# Reading a Binder Surface: Edits Against a DUF6036 Nucleotidyltransferase

The target is a DUF6036 family nucleotidyltransferase from Betaproteobacteria, possibly one domain of the full protein. The binder is a 75-residue minibinder with three helices. Structures and outcomes alike are computed: each verdict here reflects a predicted interface, not a measured affinity.

Target sequence: MMREELEHIIRASGDITDQCEFVIVGSQSMLGSVPSPEAVFTVSMEADIYPLQAPELADRIDGAIGEGSQFHQSYGYYAQGVGPDTATLPKDWMQRVHRVQNGNTNDRVGYCLGVLDLFLAKAAAGRSKPRVLHGAV

Starting design: DDDDEEILEEILEEMKSYSKILEKNPEEWEEESNNANSLMESLSKEKSSKISKLEARVLIKFKSLLEKLKKKFKQ

The two are predicted to dock like this:
Amino acid sequence: MMREELEHIIRASGDITDQCEFVIVGSQSMLGSVPSPEAVFTVSMEADIYPLQAPELADRIDGAIGEGSQFHQSYGYYAQGVGPDTATLPKDWMQRVHRVQNGNTNDRVGYCLGVLDLFLAKAAAGRSKPRVLHGAV
Amino acid sequence: DDDDEEILEEILEEMKSYSKILEKNPEEWEEESNNANSLMESLSKEKSSKISKLEARVLIKFKSLLEKLKKKFKQ
Repeated sequence: MMREELEHIIRASGDITDQCEFVIVGSQSMLGSVPSPEAVFTVSMEADIYPLQAPELADRIDGAIGEGSQFHQSYGYYAQGVGPDTATLPKDWMQRVHRVQNGNTNDRVGYCLGVLDLFLAKAAAGRSKPRVLHGAV
Repeated sequence: DDDDEEILEEILEEMKSYSKILEKNPEEWEEESNNANSLMESLSKEKSSKISKLEARVLIKFKSLLEKLKKKFKQ
């Protein structure tokens, strides 16, 4: 996902929820630290997002610009509205976020996780996944 | 567990990619080093907080990566 595509998702999420502040978790949060697509290329076209002050409104984001939406069909990228419990984060994680805020976000702000917080969140999410028996091994 | 090893390998591949960025950007390396130290101090102050074995391994690997890059920045 390109940095400009994340900025579009932040703008759209603001329009959908009438909120000004969003948290970006998952792999696309690296775009806050490293805006160059070549340096942090992931194949994911999904941005995991929730409104900071009204996390219950994440369902509206998911419904409006989520996977399979008209937004996804038109642009090729999409958001996943997530809960704040989706990312297990160390205390004071907000001190390490990178802000994405400009004219393209219509001055709404995306708080992208710091990179170490992202890696820890990925580790925490792994321990929460249901176990699947691998028949080959 | 085998699932833990698979998850760790995925995270380590992302760390490897990120380390290439840090290698070219000592300013970013310094910021990440400060963030890592701040996070570790915060976790030690939260004695009631529990981090998983997998989270601890991620921390150790990331700190090790930062130290390797520090040696590369020597003259």

In the starting model, the binder's helix 1 lies along a largely nonpolar patch of the target. Ile11, Glu14 and Met15 meet target Phe119, and Glu14 also pairs with target Lys122. Further along, Tyr18 reaches target Met30, Val34 and Val115. Helix 2 brings Leu39 to target Pro90, Arg96, Leu116 and Leu120. Helix 3 adds Leu54, Val58, Leu59 and Phe62 over target Leu116, Phe119, Leu120 and Ala123, while Glu55 forms a salt bridge with target Arg127. This design is the first reference. Each mutant is compared with the reference of its moment and replaces it only if predicted to be better.

## Aspartate in place of Glu32 and Phe62

Q: Phe62, on helix 3, packs against target Leu116 and Phe119; Glu32, on helix 2, only grazes target Val115 and Leu116. What happens when both become aspartate?

A: Predicted affinity is much lower, and the reference stays as it is. The model no longer places either aspartate reliably against the target. Putting a small, charged side chain where an aromatic ring met nonpolar residues is a likely contributor, but the two edits are not separated.

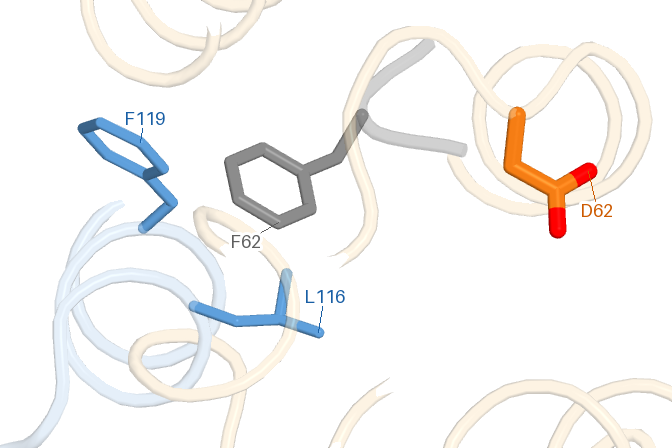
Aspartate in place of Phe62, laid onto the earlier design's pose, with the old side chain gray, the new one orange, and target Leu116 and Phe119 blue. Each close-up shows one of several predicted models, with close polar atoms joined by dashes; the text counts only contacts that most of the models share.

## Phenylalanine in place of Met15

Q: Met15 sits on helix 1 and packs against target Phe119. Does an aromatic ring serve as well there?

A: The edit is predicted to be deleterious, so Met15 remains. Phe15 still packs on target Phe119, but the binder's Tyr18 loses its contact with target Val34. Perhaps the bulkier, stiffer ring fits less easily than flexible methionine.

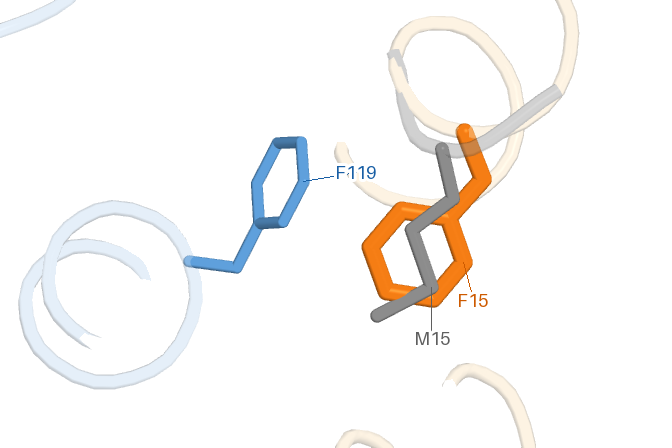
Phenylalanine in place of Met15, beside target Phe119.

## Glutamine in place of Glu55

Q: Glu55, on helix 3, touches target Ala123 and Ala124 and forms a salt bridge with target Arg127. What if its charge is removed but its length kept?

A: The prediction is neutral, and the reference does not change. Gln55 gives up the salt bridge, hydrogen-bonds to the backbone of target Leu120, and packs on Leu120, Ala123 and Ala124. The new polar contact may offset the lost charge pairing.

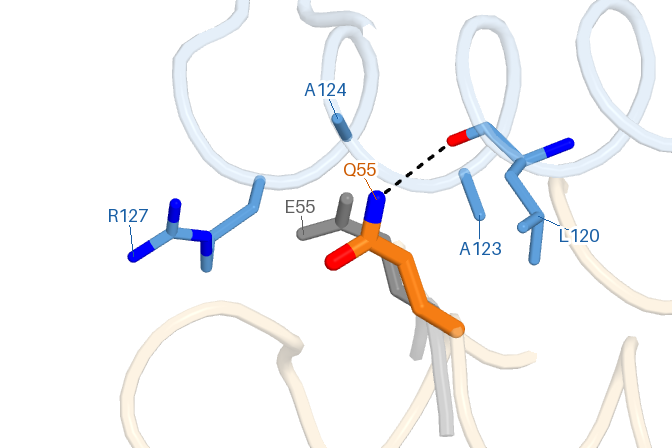
Glutamine in place of Glu55, with target Leu120, Ala123, Ala124 and Arg127.

## Glutamine in place of Asp3

Q: Asp3, near the start of helix 1, makes only slight contact with target Arg131. Does its negative charge matter?

A: Predicted affinity is essentially unchanged, and the reference keeps Asp3. Gln3 has no lasting contact with the target. Since the original contact was so light, there was probably little to lose.

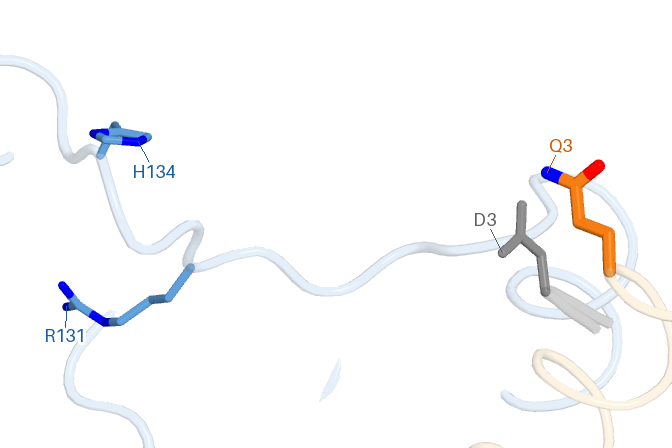
Glutamine in place of Asp3, near target Arg131 and His134.

## Methionine in place of Leu54

Q: Leu54, on helix 3, packs against target Ala123. Can another nonpolar side chain take over?

A: It can, with no predicted gain or loss; Leu54 stays in the reference. Met54 packs on the same alanine, and the similar size and polarity of the two residues plausibly explain the tie.

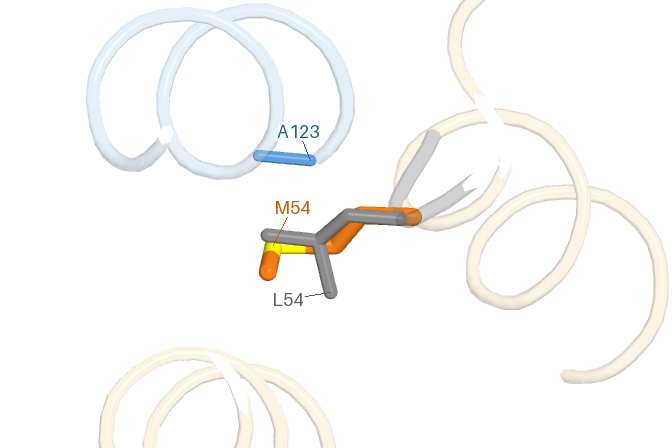
Methionine in place of Leu54, at target Ala123.

## Glutamine in place of Asp3, aspartate in place of Glu46, tyrosine in place of Phe62

Q: Asp3 and the loop residue Glu46 lightly touch target Arg131 and Lys91 respectively, while Phe62 packs on target Leu116 and Phe119. What do the three edits do together?

A: Predicted affinity is higher, and this mutant becomes the reference, carrying all three edits forward. Gln3 now packs on target Leu133, Asp46 forms a salt bridge with target Lys91, and Tyr62 keeps both of Phe62's contacts. Opposite charges pairing at Lys91 may help, but the gain belongs to the set; no single edit can claim it.

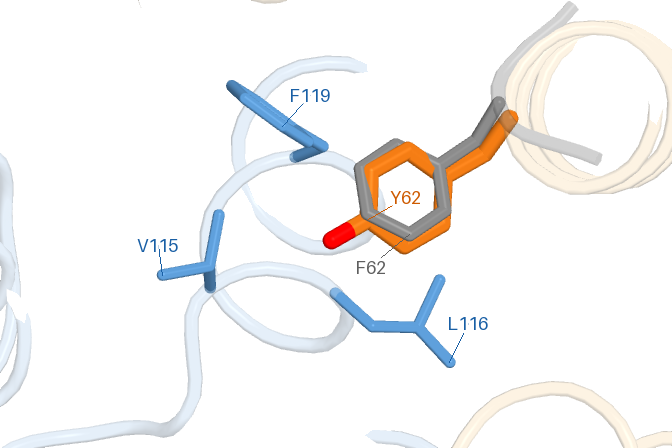
Tyrosine in place of Phe62, with target Val115, Leu116 and Phe119.

## Proline in place of Ser42

Q: Ser42 lies on helix 2, lightly touching target Lys91 and Asp92. How does proline fare in its place?

A: A predicted loss follows, and Ser42 is retained. Pro42 has no steady contact with the target, and Gln3 and Tyr18 each lose one elsewhere, although Leu39 gains contacts with target Arg96 and Leu120. Proline tends to disrupt helices, which may be the cost here.

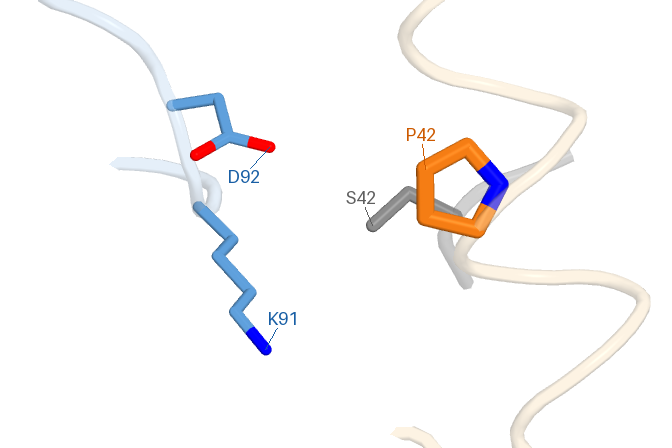
Proline in place of Ser42, near target Lys91 and Asp92.

## Alanine in place of Ser49, glutamine in place of Glu55

Q: Ser49, in a loop, brushes target Lys91. Glu55 in this reference packs on target Ala124. Does changing both shift the balance?

A: The pair is predicted to be neutral, leaving the reference alone. Ala49 has no steady contact, while Gln55 again hydrogen-bonds to the backbone of target Leu120 and packs on Leu120, Ala123 and Ala124. Gains by Glu32 and Leu39 sit beside losses by Gln3 and Tyr18, so a rough cancellation is plausible.

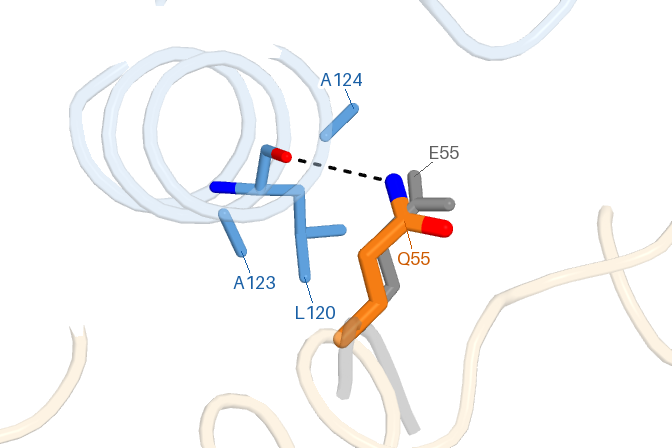
Glutamine in place of Glu55, with target Leu120, Ala123 and Ala124.

## Phenylalanine in place of Leu39, isoleucine in place of Glu55

Q: Leu39, on helix 2, packs on target Pro90 and Leu116, and Glu55 packs on target Ala124. Would two more hydrophobic side chains strengthen the interface?

A: This mutant is expected to have reduced affinity, so neither edit is kept. Phe39 adds target Leu120 to its contacts, but Ile55 makes only faint ones. Elsewhere, Asp46 loses its salt bridge with target Lys91. That lost charge pairing may contribute, though the result cannot be assigned to either edit.

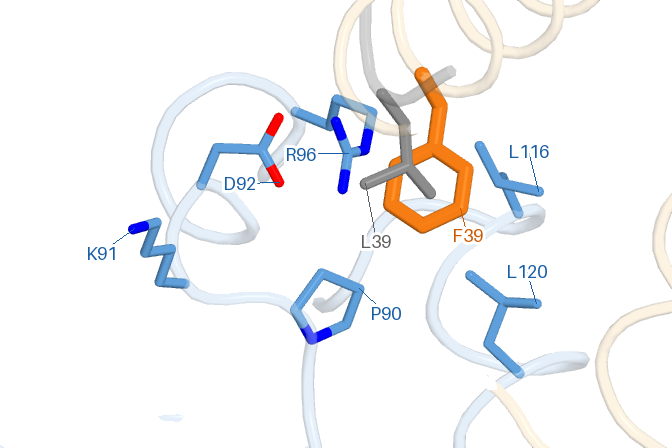
Phenylalanine in place of Leu39, with target Pro90, Lys91, Asp92, Arg96, Leu116 and Leu120.

## Asparagine in place of Gln3, methionine in place of Ile11, asparagine in place of Glu55

Q: On helix 1, Gln3 packs on target Leu133 and Ile11 on target Phe119, Lys122 and Ala123. On helix 3, Glu55 packs on target Ala124. What follows from changing all three?

A: A large predicted loss, and the reference stands. Asn3 moves to target Arg131, Met11 preserves all of Ile11's contacts, and Asn55 touches target Leu120. Meanwhile Glu14 loses target Phe41 and Phe119, and Tyr18 loses target Val34. Weaker packing along helix 1 may matter, but the responsible edit remains unknown.

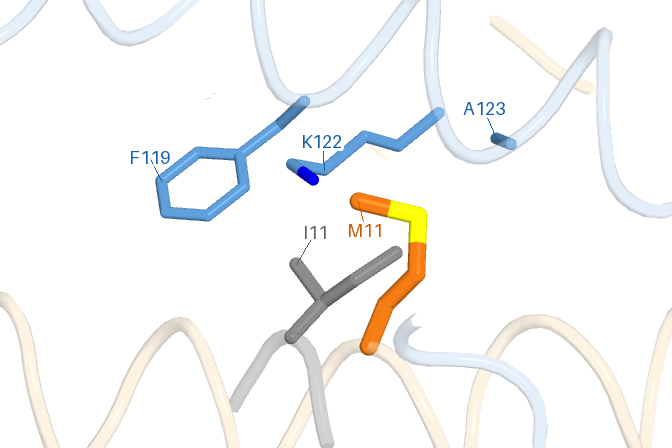
Methionine in place of Ile11, with target Phe119, Lys122 and Ala123.

## Threonine in place of Leu39

Q: Leu39 packs on target Pro90 and Leu116, with target Arg96 nearby. What does a smaller side chain with a hydroxyl group do here?

A: The edit is predicted to be beneficial, and Thr39 enters the reference. It packs on target Pro90, Arg96 and Leu116 and hydrogen-bonds to target Arg96 and Asp117. Asn35 and Ser38 also gain hydrogen bonds at Arg96. This is a single edit, so the gain is its own; a polar group suited to charged neighbors is the likely reason.

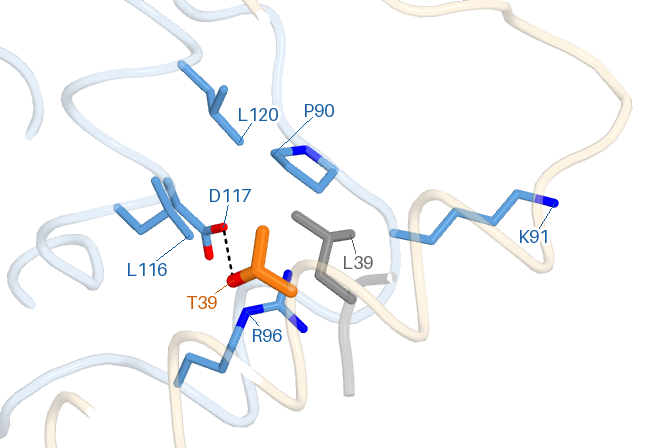
Threonine in place of Leu39, with target Pro90, Lys91, Arg96, Leu116, Asp117 and Leu120.

## Valine in place of Ile51, glutamine in place of Glu55

Q: Ile51, in a loop, has no steady target contact. Glu55 now packs on target Leu120 and forms a salt bridge with target Arg127. Is either needed as it stands?

A: Predicted affinity is about the same, and the reference is unaltered. Val51 also stays clear of the target. Gln55 swaps the salt bridge for a hydrogen bond to the backbone of target Leu120, and packs on Leu120 and Ala123, apparently a fair exchange.

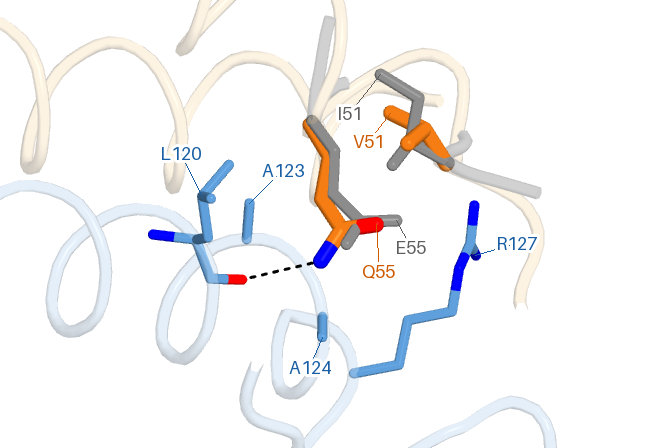
Glutamine in place of Glu55 and valine in place of Ile51, with target Leu120, Ala123, Ala124 and Arg127.

## Histidine in place of Glu31, arginine in place of Glu32, threonine in place of Ser52

Q: Glu31 lacks a steady contact in this reference, Glu32 packs on target Val115, and the loop residue Ser52 packs on target Arg127. How do their replacements do?

A: Predicted affinity is lower, so all three are left out. His31 gains no steady contact and Thr52 keeps Ser52's. Arg32 leaves Val115 to pack on target Ser33 and hydrogen-bond to its backbone. These contacts do not account for the loss.

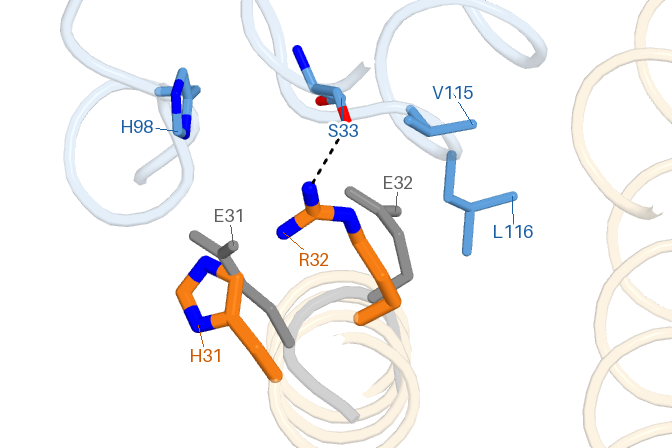
Arginine in place of Glu32 and histidine in place of Glu31, with target Ser33, His98, Val115 and Leu116.

## Tyrosine in place of Glu32, leucine in place of Glu55

Q: Glu32 packs on target Val115; Glu55 packs on target Leu120 and pairs with target Arg127. What if both acids give way to larger or greasier side chains?

A: The mutant is predicted to be strongly deleterious, and the reference holds. Tyr32 adds target Leu116 and Leu55 keeps Leu120, yet the salt bridges to target Arg127 and Lys91 both disappear. Lost charge pairing is a reasonable suspect, with the two edits unresolved.

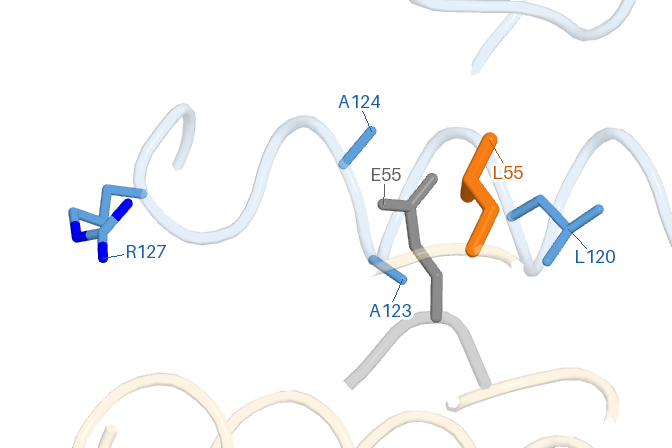
Leucine in place of Glu55, with target Leu120, Ala123, Ala124 and Arg127.

## Tyrosine in place of Met15, asparagine in place of Thr39

Q: Met15 packs on target Phe119. Thr39 packs on target Pro90, Arg96 and Leu116 and hydrogen-bonds to target Arg96 and Asp117. Do related side chains hold these places?

A: Affinity is expected to fall sharply, and both original residues stay. The model offers no dependable placement for either new side chain. Tyrosine's bulk at position 15 may be part of the problem, but the pairing hides each edit's share.

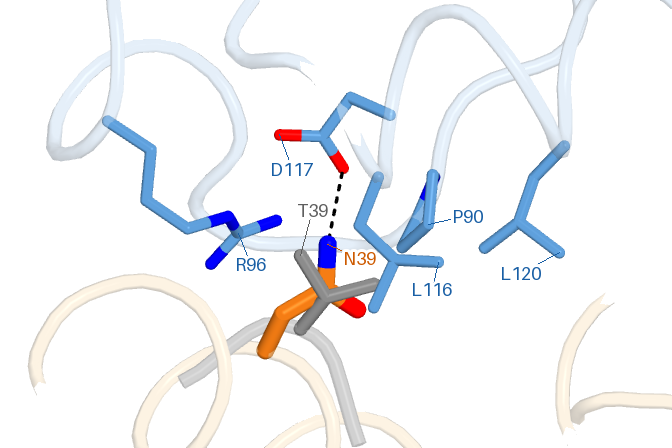
Asparagine in place of Thr39, with target Pro90, Arg96, Leu116, Asp117 and Leu120.

## Glutamine in place of Glu55, with Thr39 present

Q: Glu55 packs on target Leu120 and holds a salt bridge with target Arg127. Does glutamine alone change the outlook in this reference?

A: No clear change is predicted, and Glu55 stays. Gln55 hydrogen-bonds to the backbone of target Leu120 and packs on Leu120, Ala123 and Ala124. As a polar residue of similar size, it seems to compensate for the missing charge.

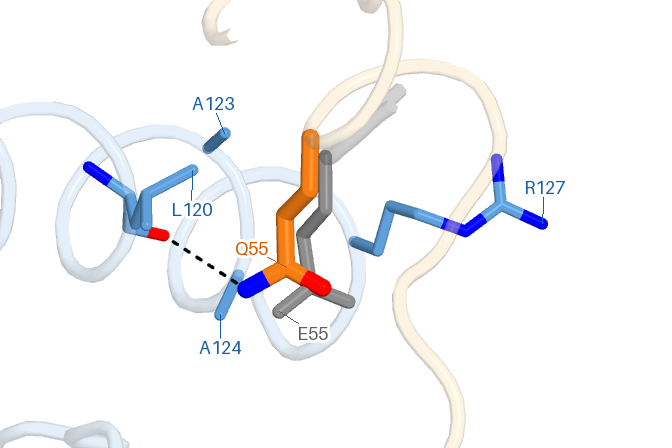
Glutamine in place of Glu55, with target Leu120, Ala123, Ala124 and Arg127.

## Leucine in place of Ile21, aspartate in place of Asn25

Q: Ile21, toward the end of helix 1, packs on target Phe41, while the loop residue Asn25 has no steady contact. What do these two edits bring?

A: The model predicts a loss, and neither is adopted. Leu21 trades Phe41 for target Val34, Pro37 and Glu38; Asp25 makes no steady contact. More neighbors do not mean a better prediction here, and the contacts leave the reason open.

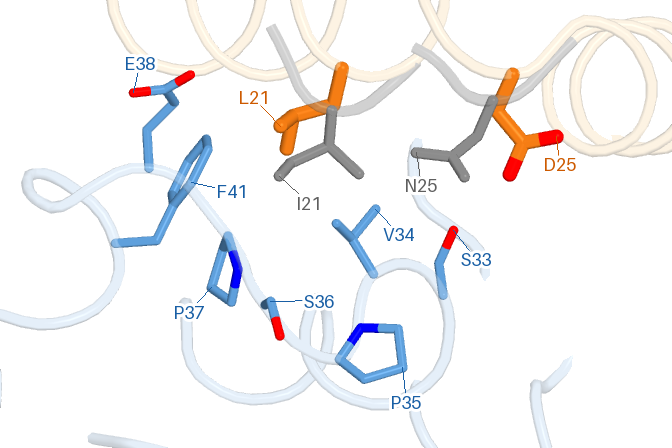
Leucine in place of Ile21 and aspartate in place of Asn25, with target Ser33, Val34, Pro35, Ser36, Pro37, Glu38 and Phe41.

## Leucine in place of Ala36, glutamate in place of Val58

Q: Ala36, on helix 2, just touches target Leu116, and Val58, on helix 3, packs on target Phe119 and Leu120. Can this region take a larger side chain and a charge?

A: Predicted affinity drops by a wide margin, and the reference is kept. Neither new residue has a reliable modelled position. A charge facing nonpolar Phe119 and Leu120 is a plausible cause, though Leu36 cannot be cleared.

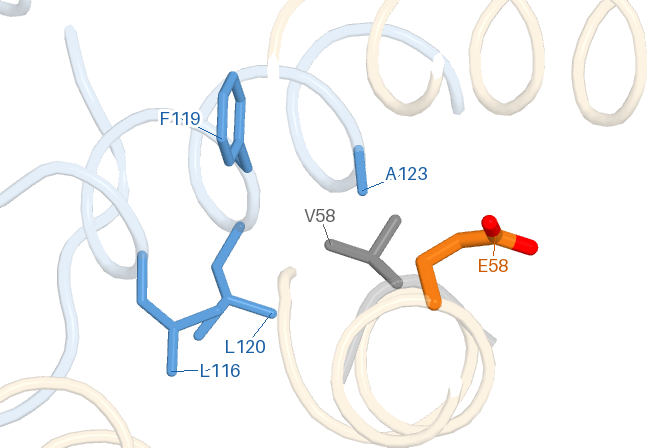
Glutamate in place of Val58, laid onto the earlier design's pose, with target Leu116, Phe119, Leu120 and Ala123.

## Methionine in place of Glu14, valine in place of Ile21

Q: Glu14, on helix 1, packs on target Phe119, hydrogen-bonds to target Ser27 and pairs with target Lys122. Ile21 packs on target Phe41. What happens when both change?

A: The pair is expected to enhance affinity, and both edits join the reference. Met14 packs on target Met30, Phe41, Phe119 and Lys122, and Val21 on target Val34. The binder's Glu10 takes over the salt bridge to Lys122, and Lys20 forms one with target Glu38. Nonpolar Met14 probably suits its neighbors, but the gain is shared.

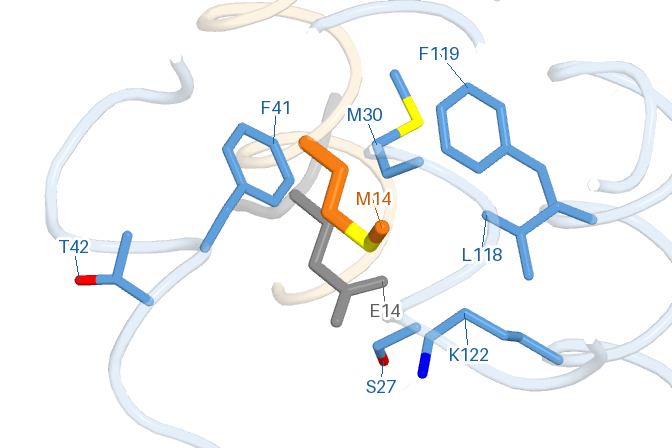
Methionine in place of Glu14, with target Ser27, Met30, Phe41, Thr42, Leu118, Phe119 and Lys122.

## The final design

This last mutant is the overall best, with a large predicted gain over the starting design. It carries Gln3, Met14, Val21, Thr39, Asp46 and Tyr62.

Final design: DDQDEEILEEILEMMKSYSKVLEKNPEEWEEESNNANSTMESLSKDKSSKISKLEARVLIKYKSLLEKLKKKFKQ

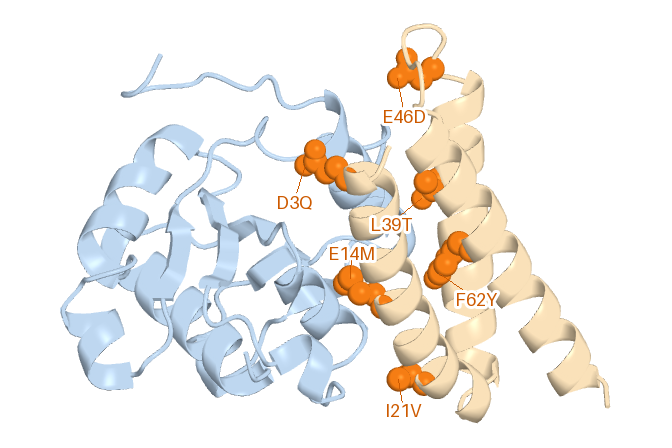
The whole final complex, with the target pale blue, the binder pale orange, and side chains that differ from the start as orange spheres.

## What this target wants from a binder

The predictions favor a nonpolar core facing target Phe119, Leu120, Leu116 and Ala123. Binder Ile7, Ile11, Met14, Met15, Leu54, Val58, Leu59 and Tyr62 supply it, with Tyr18 extending it toward Met30 and Val34. Methionine does better than phenylalanine at position 15, and leucine and methionine are equivalent at 54. Acids at 58 and 62 appear only in losing pairs, so caution there is sensible rather than proven.

Around target Arg96, small polar side chains look best: Asn35, Ser38, Thr39 and Ser42. Threonine at 39 has the clearest support, as a single edit that improves on leucine, while proline at 42 is disfavored. At the rim, opposite charges are worth pairing: Glu10 with target Lys122, Asp46 with Lys91, and Lys20 with Glu38.

Position 55 accepts glutamate or glutamine equally; isoleucine, asparagine and leucine occur there only in losing combinations. Position 21 does well with valine and poorly with leucine, but each came with another edit. Replacements at 32 also fail only in company. Above all, adding bulk or contacts is no guarantee: the predictions favor side chains whose size and polarity match the target residues they face.